Mutations in a nanobody modelled against a KTSC domain-containing protein

The surface covered by the starting nanobody consists mostly of loops, among them a stretch near the target's C-terminus, together with a neighbouring histidine and cysteine in strands. It offers proline rings, small residues and exposed backbone, with polar side chains nearby. The target is a KTSC domain-containing protein from Hyphomicrobiales. All structures are predicted, and each effect comes from comparing computed interfaces, not from measurement.

Target sequence: MASKAIAVLVALFANATWTDADTVDVVDRGPVNLARFTCTDITRSSLLSRVCYDPTRHDAIIAVQSTYRQYCGVPQTTLDALLNAPSMGQFYNTQMRAEAGNRYACPTASLPNVKS

Starting nanobody (VHH): QVQLQESGGGLVQPGGSLRLSCIASGRTDSINVYGWFRQVPGKERTFVSGIYWEVGVTYYVNSVKGRFTISRDRAKNTVYLQMNSLKPEDTAVYYCAAGGSMYDFDYWGQGTQVTVSS

Backbone model:
Amino acid sequence: MASKAIAVLVALFANATWTDADTVDVVDRGPVNLARFTCTDITRSSLLSRVCYDPTRHDAIIAVQSTYRQYCGVPQTTLDALLNAPSMGQFYNTQMRAEAGNRYACPTASLPNVKS
Amino acid sequence: QVQLQESGGGLVQPGGSLRLSCIASGRTDSINVYGWFRQVPGKERTFVSGIYWEVGVTYYVNSVKGRFTISRDRAKNTVYLQMNSLKPEDTAVYYCAAGGSMYDFDYWGQGTQVTVSS
Repeated sequence: MASKAIAVLVALFANATWTDADTVDVVDRGPVNLARFTCTDITRSSLLSRVCYDPTRHDAIIAVQSTYRQYCGVPQTTLDALLNAPSMGQFYNTQMRAEAGNRYACPTASLPNVKS
Repeated sequence: QVQLQESGGGLVQPGGSLRLSCIASGRTDSINVYGWFRQVPGKERTFVSGIYWEVGVTYYVNSVKGRFTISRDRAKNTVYLQMNSLKPEDTAVYYCAAGGSMYDFDYWGQGTQVTVSS
């Protein structure tokens, strides 16, 4: 009787965390609600822990070492290649992260001046 | 390697419309983004709108949202900026730009003047 009551309390607390809107703090954006994204939890990479993608907007949010970063203009084929890569971390480091050409950087409302 | 040629600027009354065109030529295979910038004399160039070439996703600064529309025609290697409900504050030289990312525009057109005046 007591062990079943303890399991119910643990399940209720775990269930409360599962029923909240999944809002994460995204670098340079602030809080973003992940409800419109399809998210995949990653267990086979030491670098990436979660990949979220909105195929309608081509918008990705990726947890990199527990820090959420947003990427824009990401084709579905690039997202699929990431998820199927032999090393997801190596794919991310060479194809997506800012130091790899900043290809999927999202524009802000005030982009910095470019060279004249 | 990449040449950009703007056209479509001109003089228009407030509330009017203009459509800018930008034809890209040369080695465009490394281009991922196109954008429109504008510059008022004595000030820095500022971002107006951008488009990811492959997927067609678009972005706008707040001051032009709902009035300006960026689009592309992949068959013609052309980017457009439809400017509606023009205001005197939109008066500037408009530049087409191209690059590898929204923060890395390496190629620029010569600009086209847009003047909104009564």

Residues are numbered sequentially along each chain, without an antibody numbering scheme. Mutations are always in the binder, and each mutant is compared with the parent, the best design up to that point. At the start, binder CDR1 meets the target's Arg103, CDR2 covers its His58, Cys72, Gly73, Pro75 and Pro107, and CDR3 and the framework follow its C-terminal stretch.

The first mutant has glycine in place of Tyr52 and phenylalanine in place of Tyr59, both in CDR2, and it ranks far worse. In the parent, Tyr52 lies against the target's Cys72, Gly73 and Pro107 and hydrogen-bonds to its Ala105 backbone, while Tyr59 covers Cys72 and Pro107. The mutant cannot be placed reliably on the target. Removing a whole ring seems more disruptive than removing a hydroxyl, but the two changes are not separated.

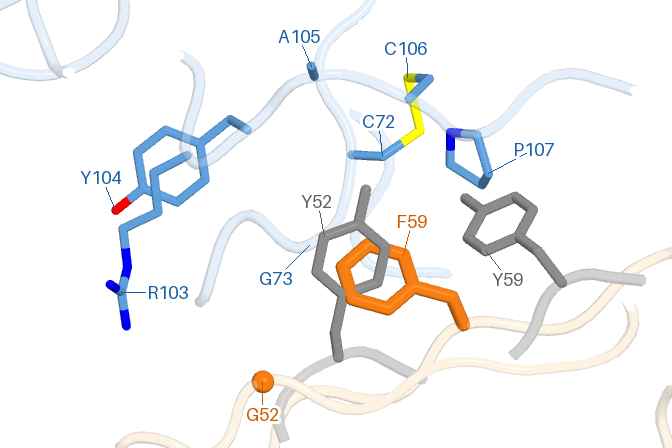
Gly52 and Phe59 near target Cys72, Gly73, Ala105 and Pro107, with old side chains gray, new ones orange and target residues blue. Here and below, any dashes link polar atoms that lie close in one sampled model; a bond that most other predictions lack is treated as absent in the text.

With tryptophan in place of Asn32 (CDR1), aspartate in place of Val57 (CDR2) and proline in place of Asp106 (CDR3), predicted binding is far weaker. The original residues, respectively, hydrogen-bond to the backbone of the target's Arg103, touch its His58 and form a salt bridge with its Lys115. No dependable arrangement of the complex emerges, and any of the three could be responsible.

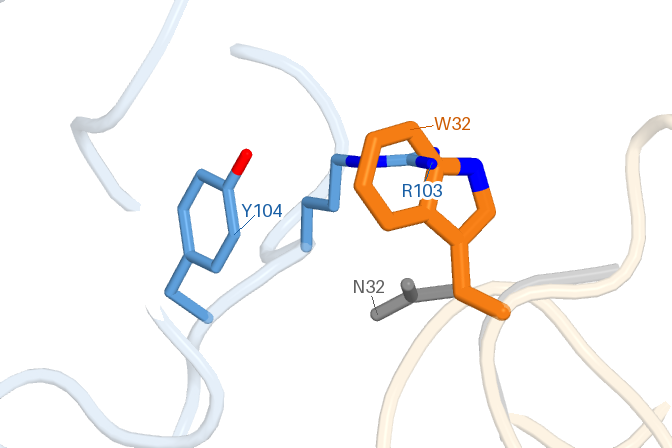
Tryptophan in place of Asn32, overlaid on the parent's pose beside target Arg103 and Tyr104.

Tryptophan in place of Asn32, paired with phenylalanine in place of Tyr59, is predicted to bind better. Trp32 keeps the contact and backbone hydrogen bond with the target's Arg103 and also reaches its Pro75 and Tyr104. Phe59 covers the same target residues as the tyrosine did. The broad indole, which can both bury surface and donate a hydrogen bond, is the likelier source of the gain, although it is not tested alone. This mutant becomes the parent.

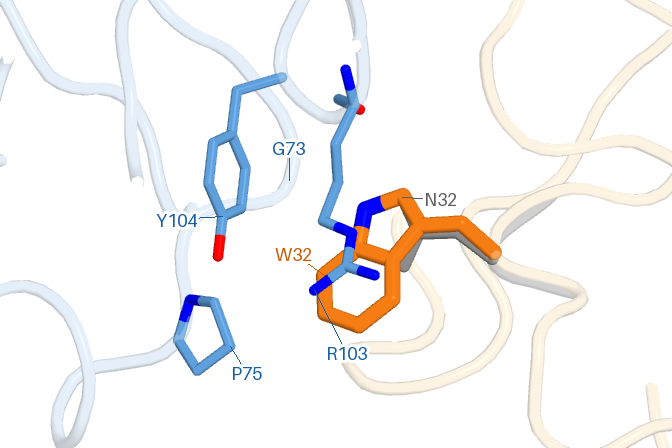
Tryptophan in place of Asn32 beside target Pro75, Arg103 and Tyr104.

A mutant with tryptophan in place of both Glu54 and Phe59, in CDR2, ranks far worse. Glu54 only grazes the target's Pro75, and Trp54 finds no lasting partner. Trp59 still rests on the target's Cys72 and Pro107. The larger ring may fit less well there, but the contacts do not account for so large a drop.

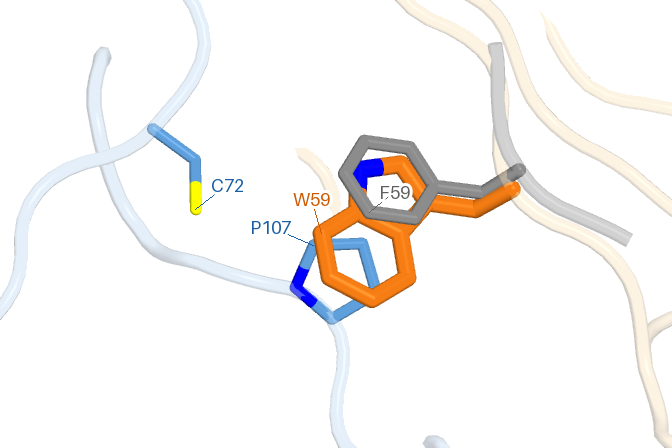
Tryptophan in place of Phe59 beside target Cys72 and Pro107.

Computed binding goes down sharply with asparagine in place of Trp32, glycine in place of Val55 and aspartate in place of Val57. In the parent, Val55 of CDR2 sits among the target's His58, Gly73 and Pro75, and Val57 also touches His58. The mutant has no credible placement, plausibly because it gives up nonpolar surface in CDR1 and CDR2 at once.

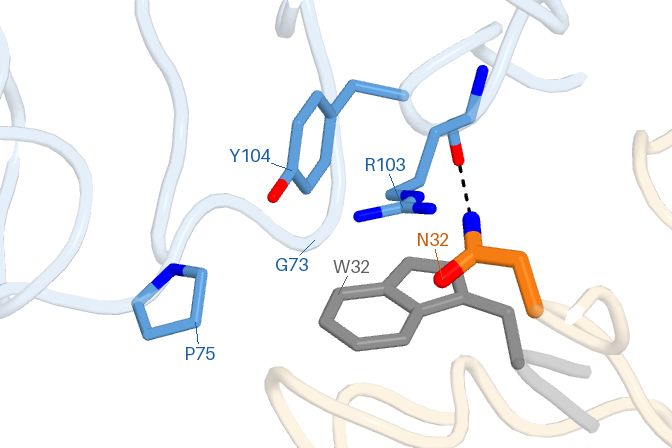
Asparagine in place of Trp32 near target Pro75, Arg103 and Tyr104.

For tryptophan in place of Tyr52, tyrosine in place of Phe59 and glycine in place of Tyr103 (CDR3), the predicted effect is strongly negative. The parent's Tyr103 lies along the target's Ala105, Pro107 and Pro112 and hydrogen-bonds to its Cys106 and Thr108. The mutant's position on the target is uncertain. Crowding at binder position 52 and loss of the side chain at 103 are both possible causes.

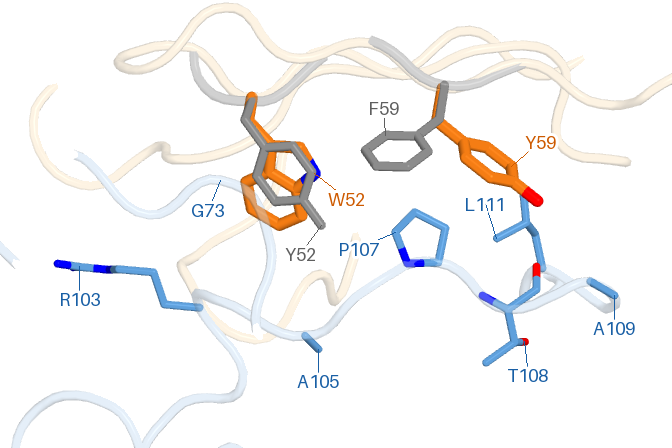
Trp52 and Tyr59, overlaid on the parent's pose near target Gly73, Ala105 and Pro107.

Phenylalanine in place of Tyr52, tyrosine in place of Phe59 and proline in place of Asp106 together make predicted binding stronger. Phe52 stays on the target's Cys72 and Gly73 but lacks the hydrogen bond to its Ala105, and its contact with Pro107 is not seen in this model. Tyr59 keeps the contacts of the phenylalanine. Asp106 has no persistent target contact in this parent, and neither does Pro106, which might instead stiffen CDR3. The contacts do not explain the gain, but the Ala105 hydrogen bond appears dispensable. All three mutations are carried forward.

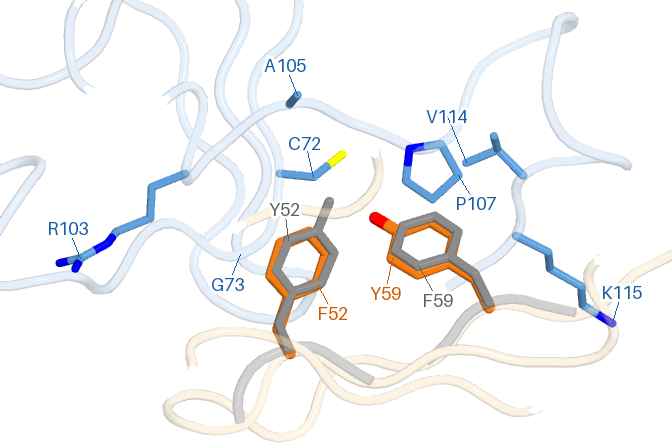
Phe52 and Tyr59 near target Cys72, Gly73, Ala105 and Pro107.

Lysine in place of Tyr103, as a single mutation, ranks better. The tyrosine touches the target's Ala105, Cys106 and Leu111 and hydrogen-bonds to its Cys106 and Thr108, whereas the lysine retains only the contact with Ala105. A more extensive set of contacts is therefore not necessarily a better one. A flexible side chain with a solvent-friendly tip may be easier to accommodate here, though that is conjecture. Lys103 joins the parent.

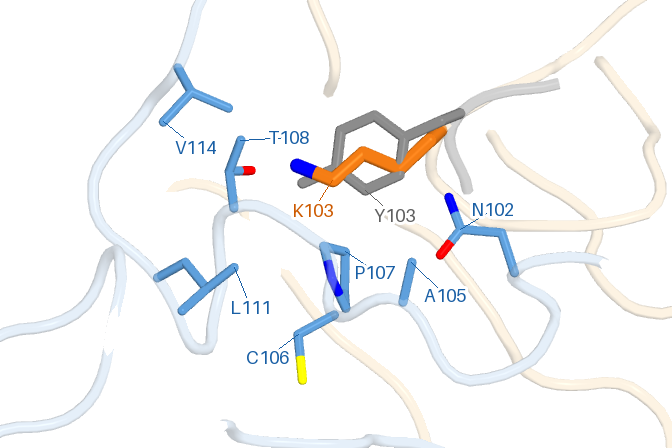
Lysine in place of Tyr103 beside target Ala105, Cys106, Thr108 and Leu111.

With isoleucine in place of Met102 and tyrosine in place of Phe105, both in CDR3, predicted binding is about the same. Met102 touches the target's Pro107, and Ile102 adds its Ala105 and Cys106, while neither ring at binder position 105 engages the target steadily. The binder also shifts, and its Tyr59 leaves the target's Cys72, which may offset the new contacts. The parent is retained.

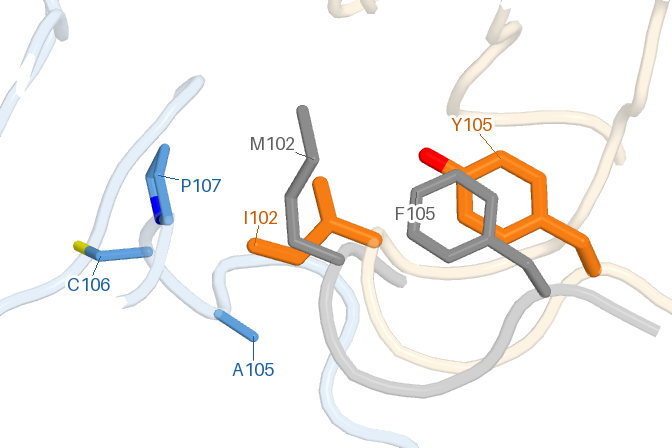
Ile102 and Tyr105 of the binder, with target Ala105, Cys106 and Pro107.

Aspartate in place of Val57, combined with tyrosine in place of Phe105, is predicted to bind worse. Asp57 remains against the target's His58 and gains a hydrogen bond to it, but binder Tyr59 loses the target's Cys72. Tyr105 again has no steady partner, so suspicion falls on the charge introduced into CDR2.

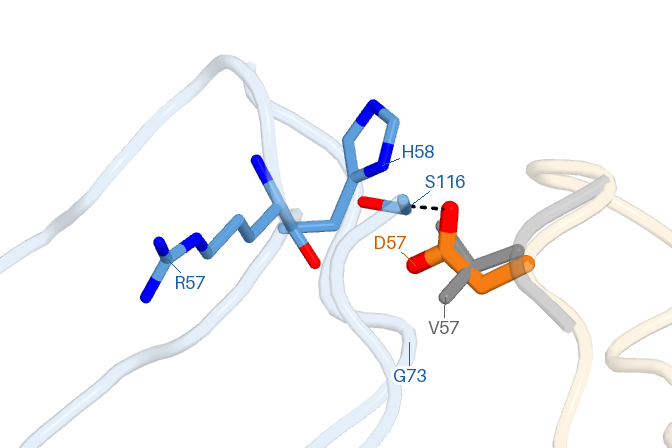
Aspartate in place of Val57 near target Arg57, His58 and Gly73.

Tyrosine in place of Phe105 alone leaves computed binding essentially unchanged. Neither side chain makes sustained contact with the target, so the added hydroxyl presumably has little to act on. This also implicates the aspartate in the preceding mutant. The parent keeps Phe105.

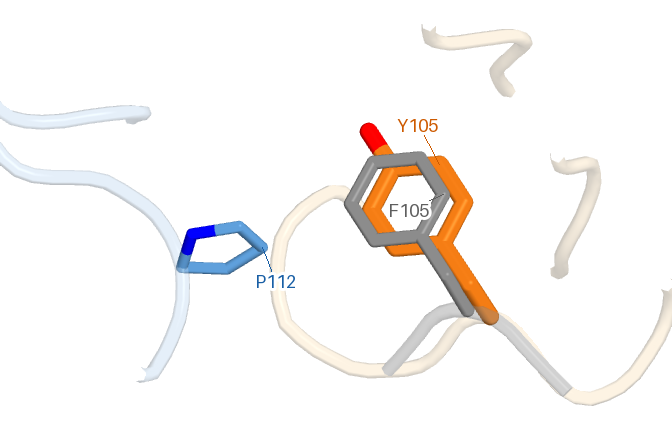
Tyrosine in place of Phe105, with target Pro112.

The mutant with aspartate in place of Trp32 and methionine in place of Lys103 ranks far worse. Asp32 still touches the target's Arg103 but loses the backbone hydrogen bond and the reach to its Pro75 and Tyr104. Met103 contacts the target's Leu111 instead of Ala105. Elsewhere, binder Glu54 gains Pro75 and Phe52 loses Pro107, which it touches in the current parent. A carboxylate beside an arginine seems a poor substitute for the indole, although the methionine may share the blame.

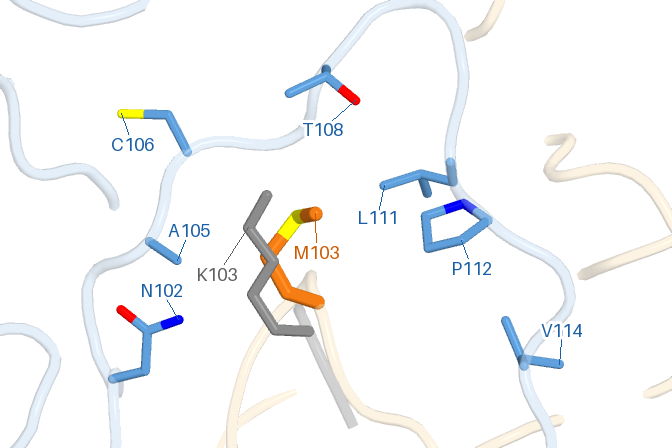
Methionine in place of Lys103 near target Ala105, Cys106 and Leu111.

On its own, aspartate in place of Val57 has a negative predicted effect. The hydrogen bond to the target's His58 forms again, and this time binder Phe52 loses the target's Pro107. Stripping water from a carboxylate may cost more than the bond returns, and the lost contacts in both modelled Asp57 complexes suggest that it unsettles the neighbouring CDR2 rings.

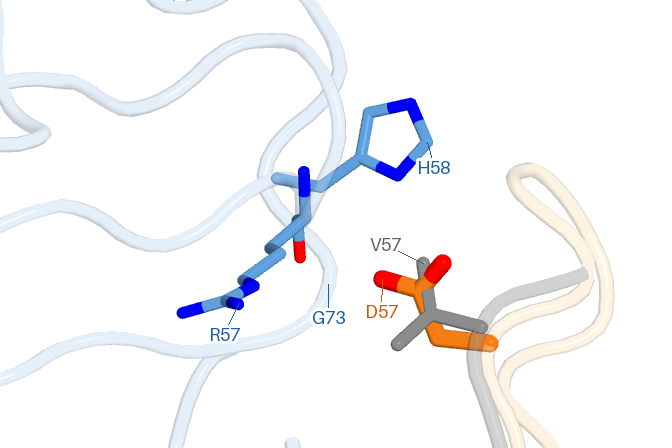
Aspartate in place of Val57 beside target Arg57, His58 and Gly73.

Leucine in place of Phe52 makes predicted binding far weaker. The phenyl ring spans the target's Cys72, Gly73 and Pro107, whereas leucine only brushes Gly73. The binder moves, and its Tyr59 comes away from Cys72. Since this is a single mutation, it indicates that hydrophobicity alone is insufficient here. A flat ring probably suits the shallow surface around a glycine better than a shorter, branched chain.

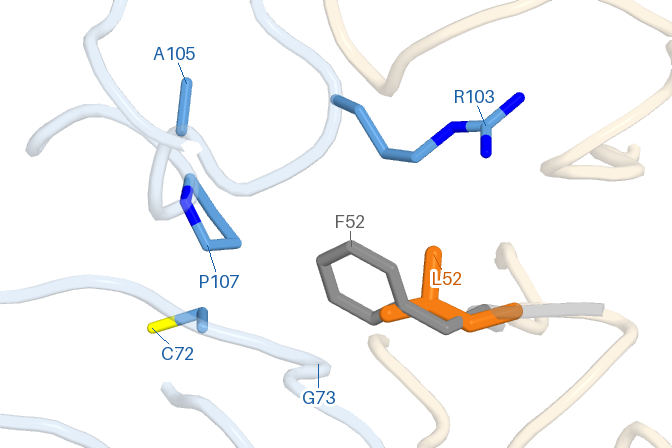
Leucine in place of Phe52 beside target Cys72, Gly73 and Pro107.

With tryptophan in place of Gly100 and aspartate in place of Ser101, both in CDR3, computed binding goes down steeply. In the parent, Gly100 lightly touches the target's Gly101 and Arg103, and Ser101 sits against its Asn102. The mutant settles into no trustworthy complex. The two loops may approach too closely to admit bulk or charge, though the individual effects are unknown.

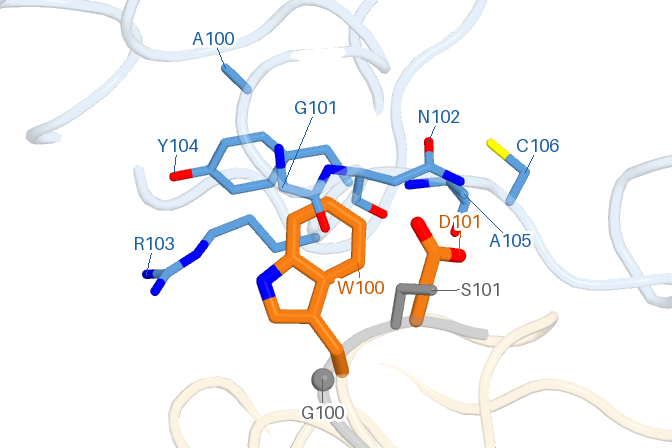
Trp100 and Asp101, overlaid on the parent's pose near target Gly101, Asn102 and Arg103.

Tyrosine in place of Phe52 together with tryptophan in place of Tyr59 ranks far worse. Tyr52 regains the hydrogen bond to the target's Ala105 backbone but lacks the Pro107 contact, Trp59 stays on the target's Cys72 and Pro107, and binder Phe105 picks up its Pro112. These small differences do not explain the size of the loss. Earlier parents carry Tyr52, whereas both mutants with Trp59 fare badly, which points to the tryptophan without proving it responsible.

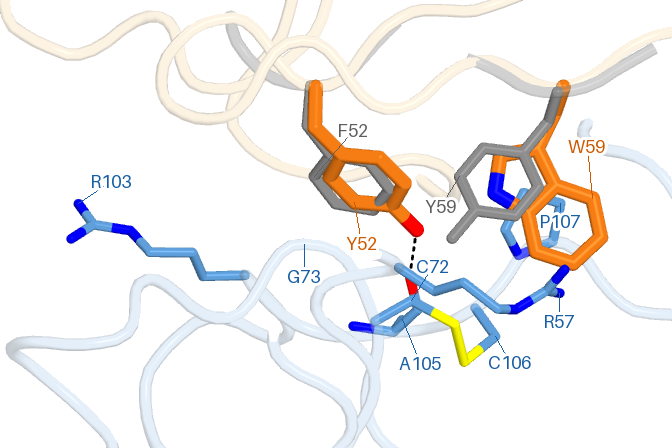
Tyr52 and Trp59 near target Cys72, Gly73, Ala105 and Pro107.

A mutant with aspartate in place of Trp32, leucine in place of Phe52 and asparagine in place of Tyr59 is predicted to bind far worse. It removes the rings that cover the target from Pro75 and Tyr104 across to Cys72 and Pro107, and it cannot be positioned with any certainty. Leu52 alone already causes a large drop, so little can be learned about the other two changes.

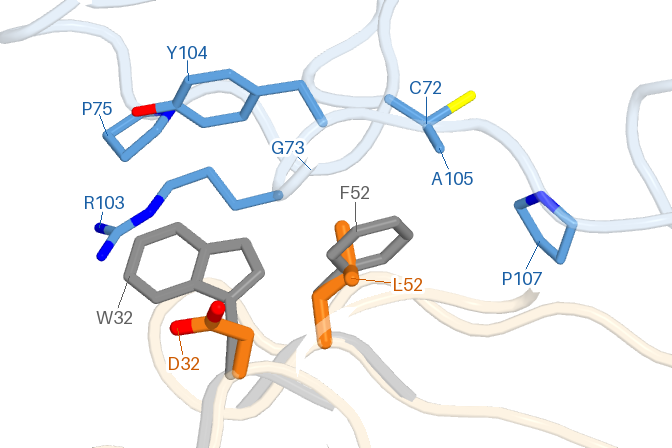
Asp32 and Leu52, overlaid on the parent's pose near target Cys72, Pro75, Arg103 and Pro107.

For glutamine in place of Trp32 and tryptophan in place of Met102, predicted binding is weaker. Gln32 keeps only its contact with the target's Arg103, without the backbone hydrogen bond, while Trp102 adds the target's Leu111 to Pro107. Binder Glu44 gains the target's Asn113 and Lys115, and Glu54 gains Pro75, but Phe52 loses Pro107 and Tyr59 loses Cys72. New peripheral contacts appear not to compensate for a thinner centre, although neither mutation is isolated.

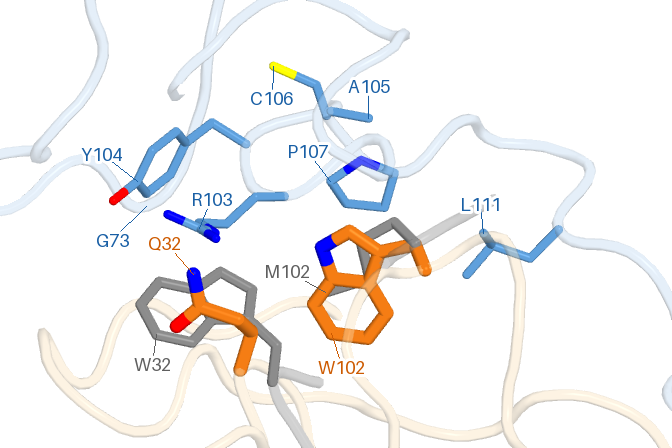
Gln32 and Trp102 near target Arg103, Tyr104, Pro107 and Leu111.

The best design overall is the parent obtained with Lys103. It carries Trp32, Phe52, Lys103 and Pro106, with position 59 back at its original tyrosine. It ranks far better than the starting nanobody, and its interface is predicted with confidence.

Final sequence: QVQLQESGGGLVQPGGSLRLSCIASGRTDSIWVYGWFRQVPGKERTFVSGIFWEVGVTYYVNSVKGRFTISRDRAKNTVYLQMNSLKPEDTAVYYCAAGGSMKDFPYWGQGTQVTVSS

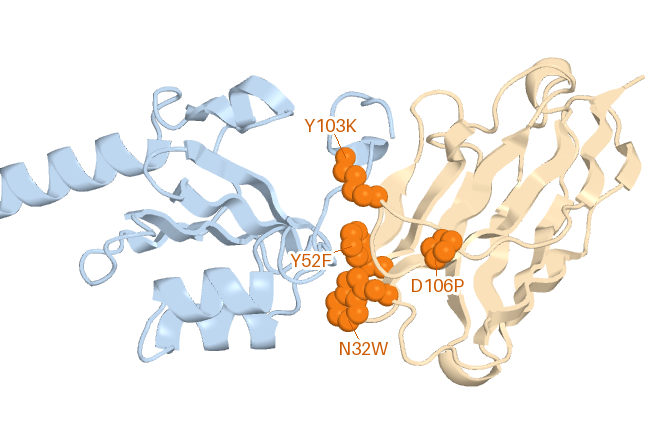
The whole final complex, with the target pale blue, the binder pale orange and side chains that differ from the start as orange spheres.

On this target, the predictions favor aromatic rings over a compact patch of loops. Tryptophan at binder position 32 spans the target's Pro75, Arg103 and Tyr104 and hydrogen-bonds to the Arg103 backbone. Phenylalanine at 52, with tyrosine also tolerated, covers the target's Cys72, Gly73 and Pro107, and tyrosine or phenylalanine at 59 lies beside it on Cys72 and Pro107. Valines at 55 and 57 supply small nonpolar side chains against the target's His58. In CDR3, the favored design keeps Gly100 and Ser101 small, rests Met102 on the target's Pro107 and has lysine rather than tyrosine at 103, beside the target's Ala105. Binder positions 105 and 106 make no steady contact.

The clearest changes to avoid are leucine at 52 and aspartate at 57, each predicted to weaken binding on its own. Mutants with glycine or tryptophan at 52, tryptophan at 59, a smaller polar residue replacing Trp32, or bulk and charge at 100 and 101 also rank worse, though only in combinations. Throughout, the predictions favor keeping the central rings seated over adding hydrogen bonds or contacts at the edges.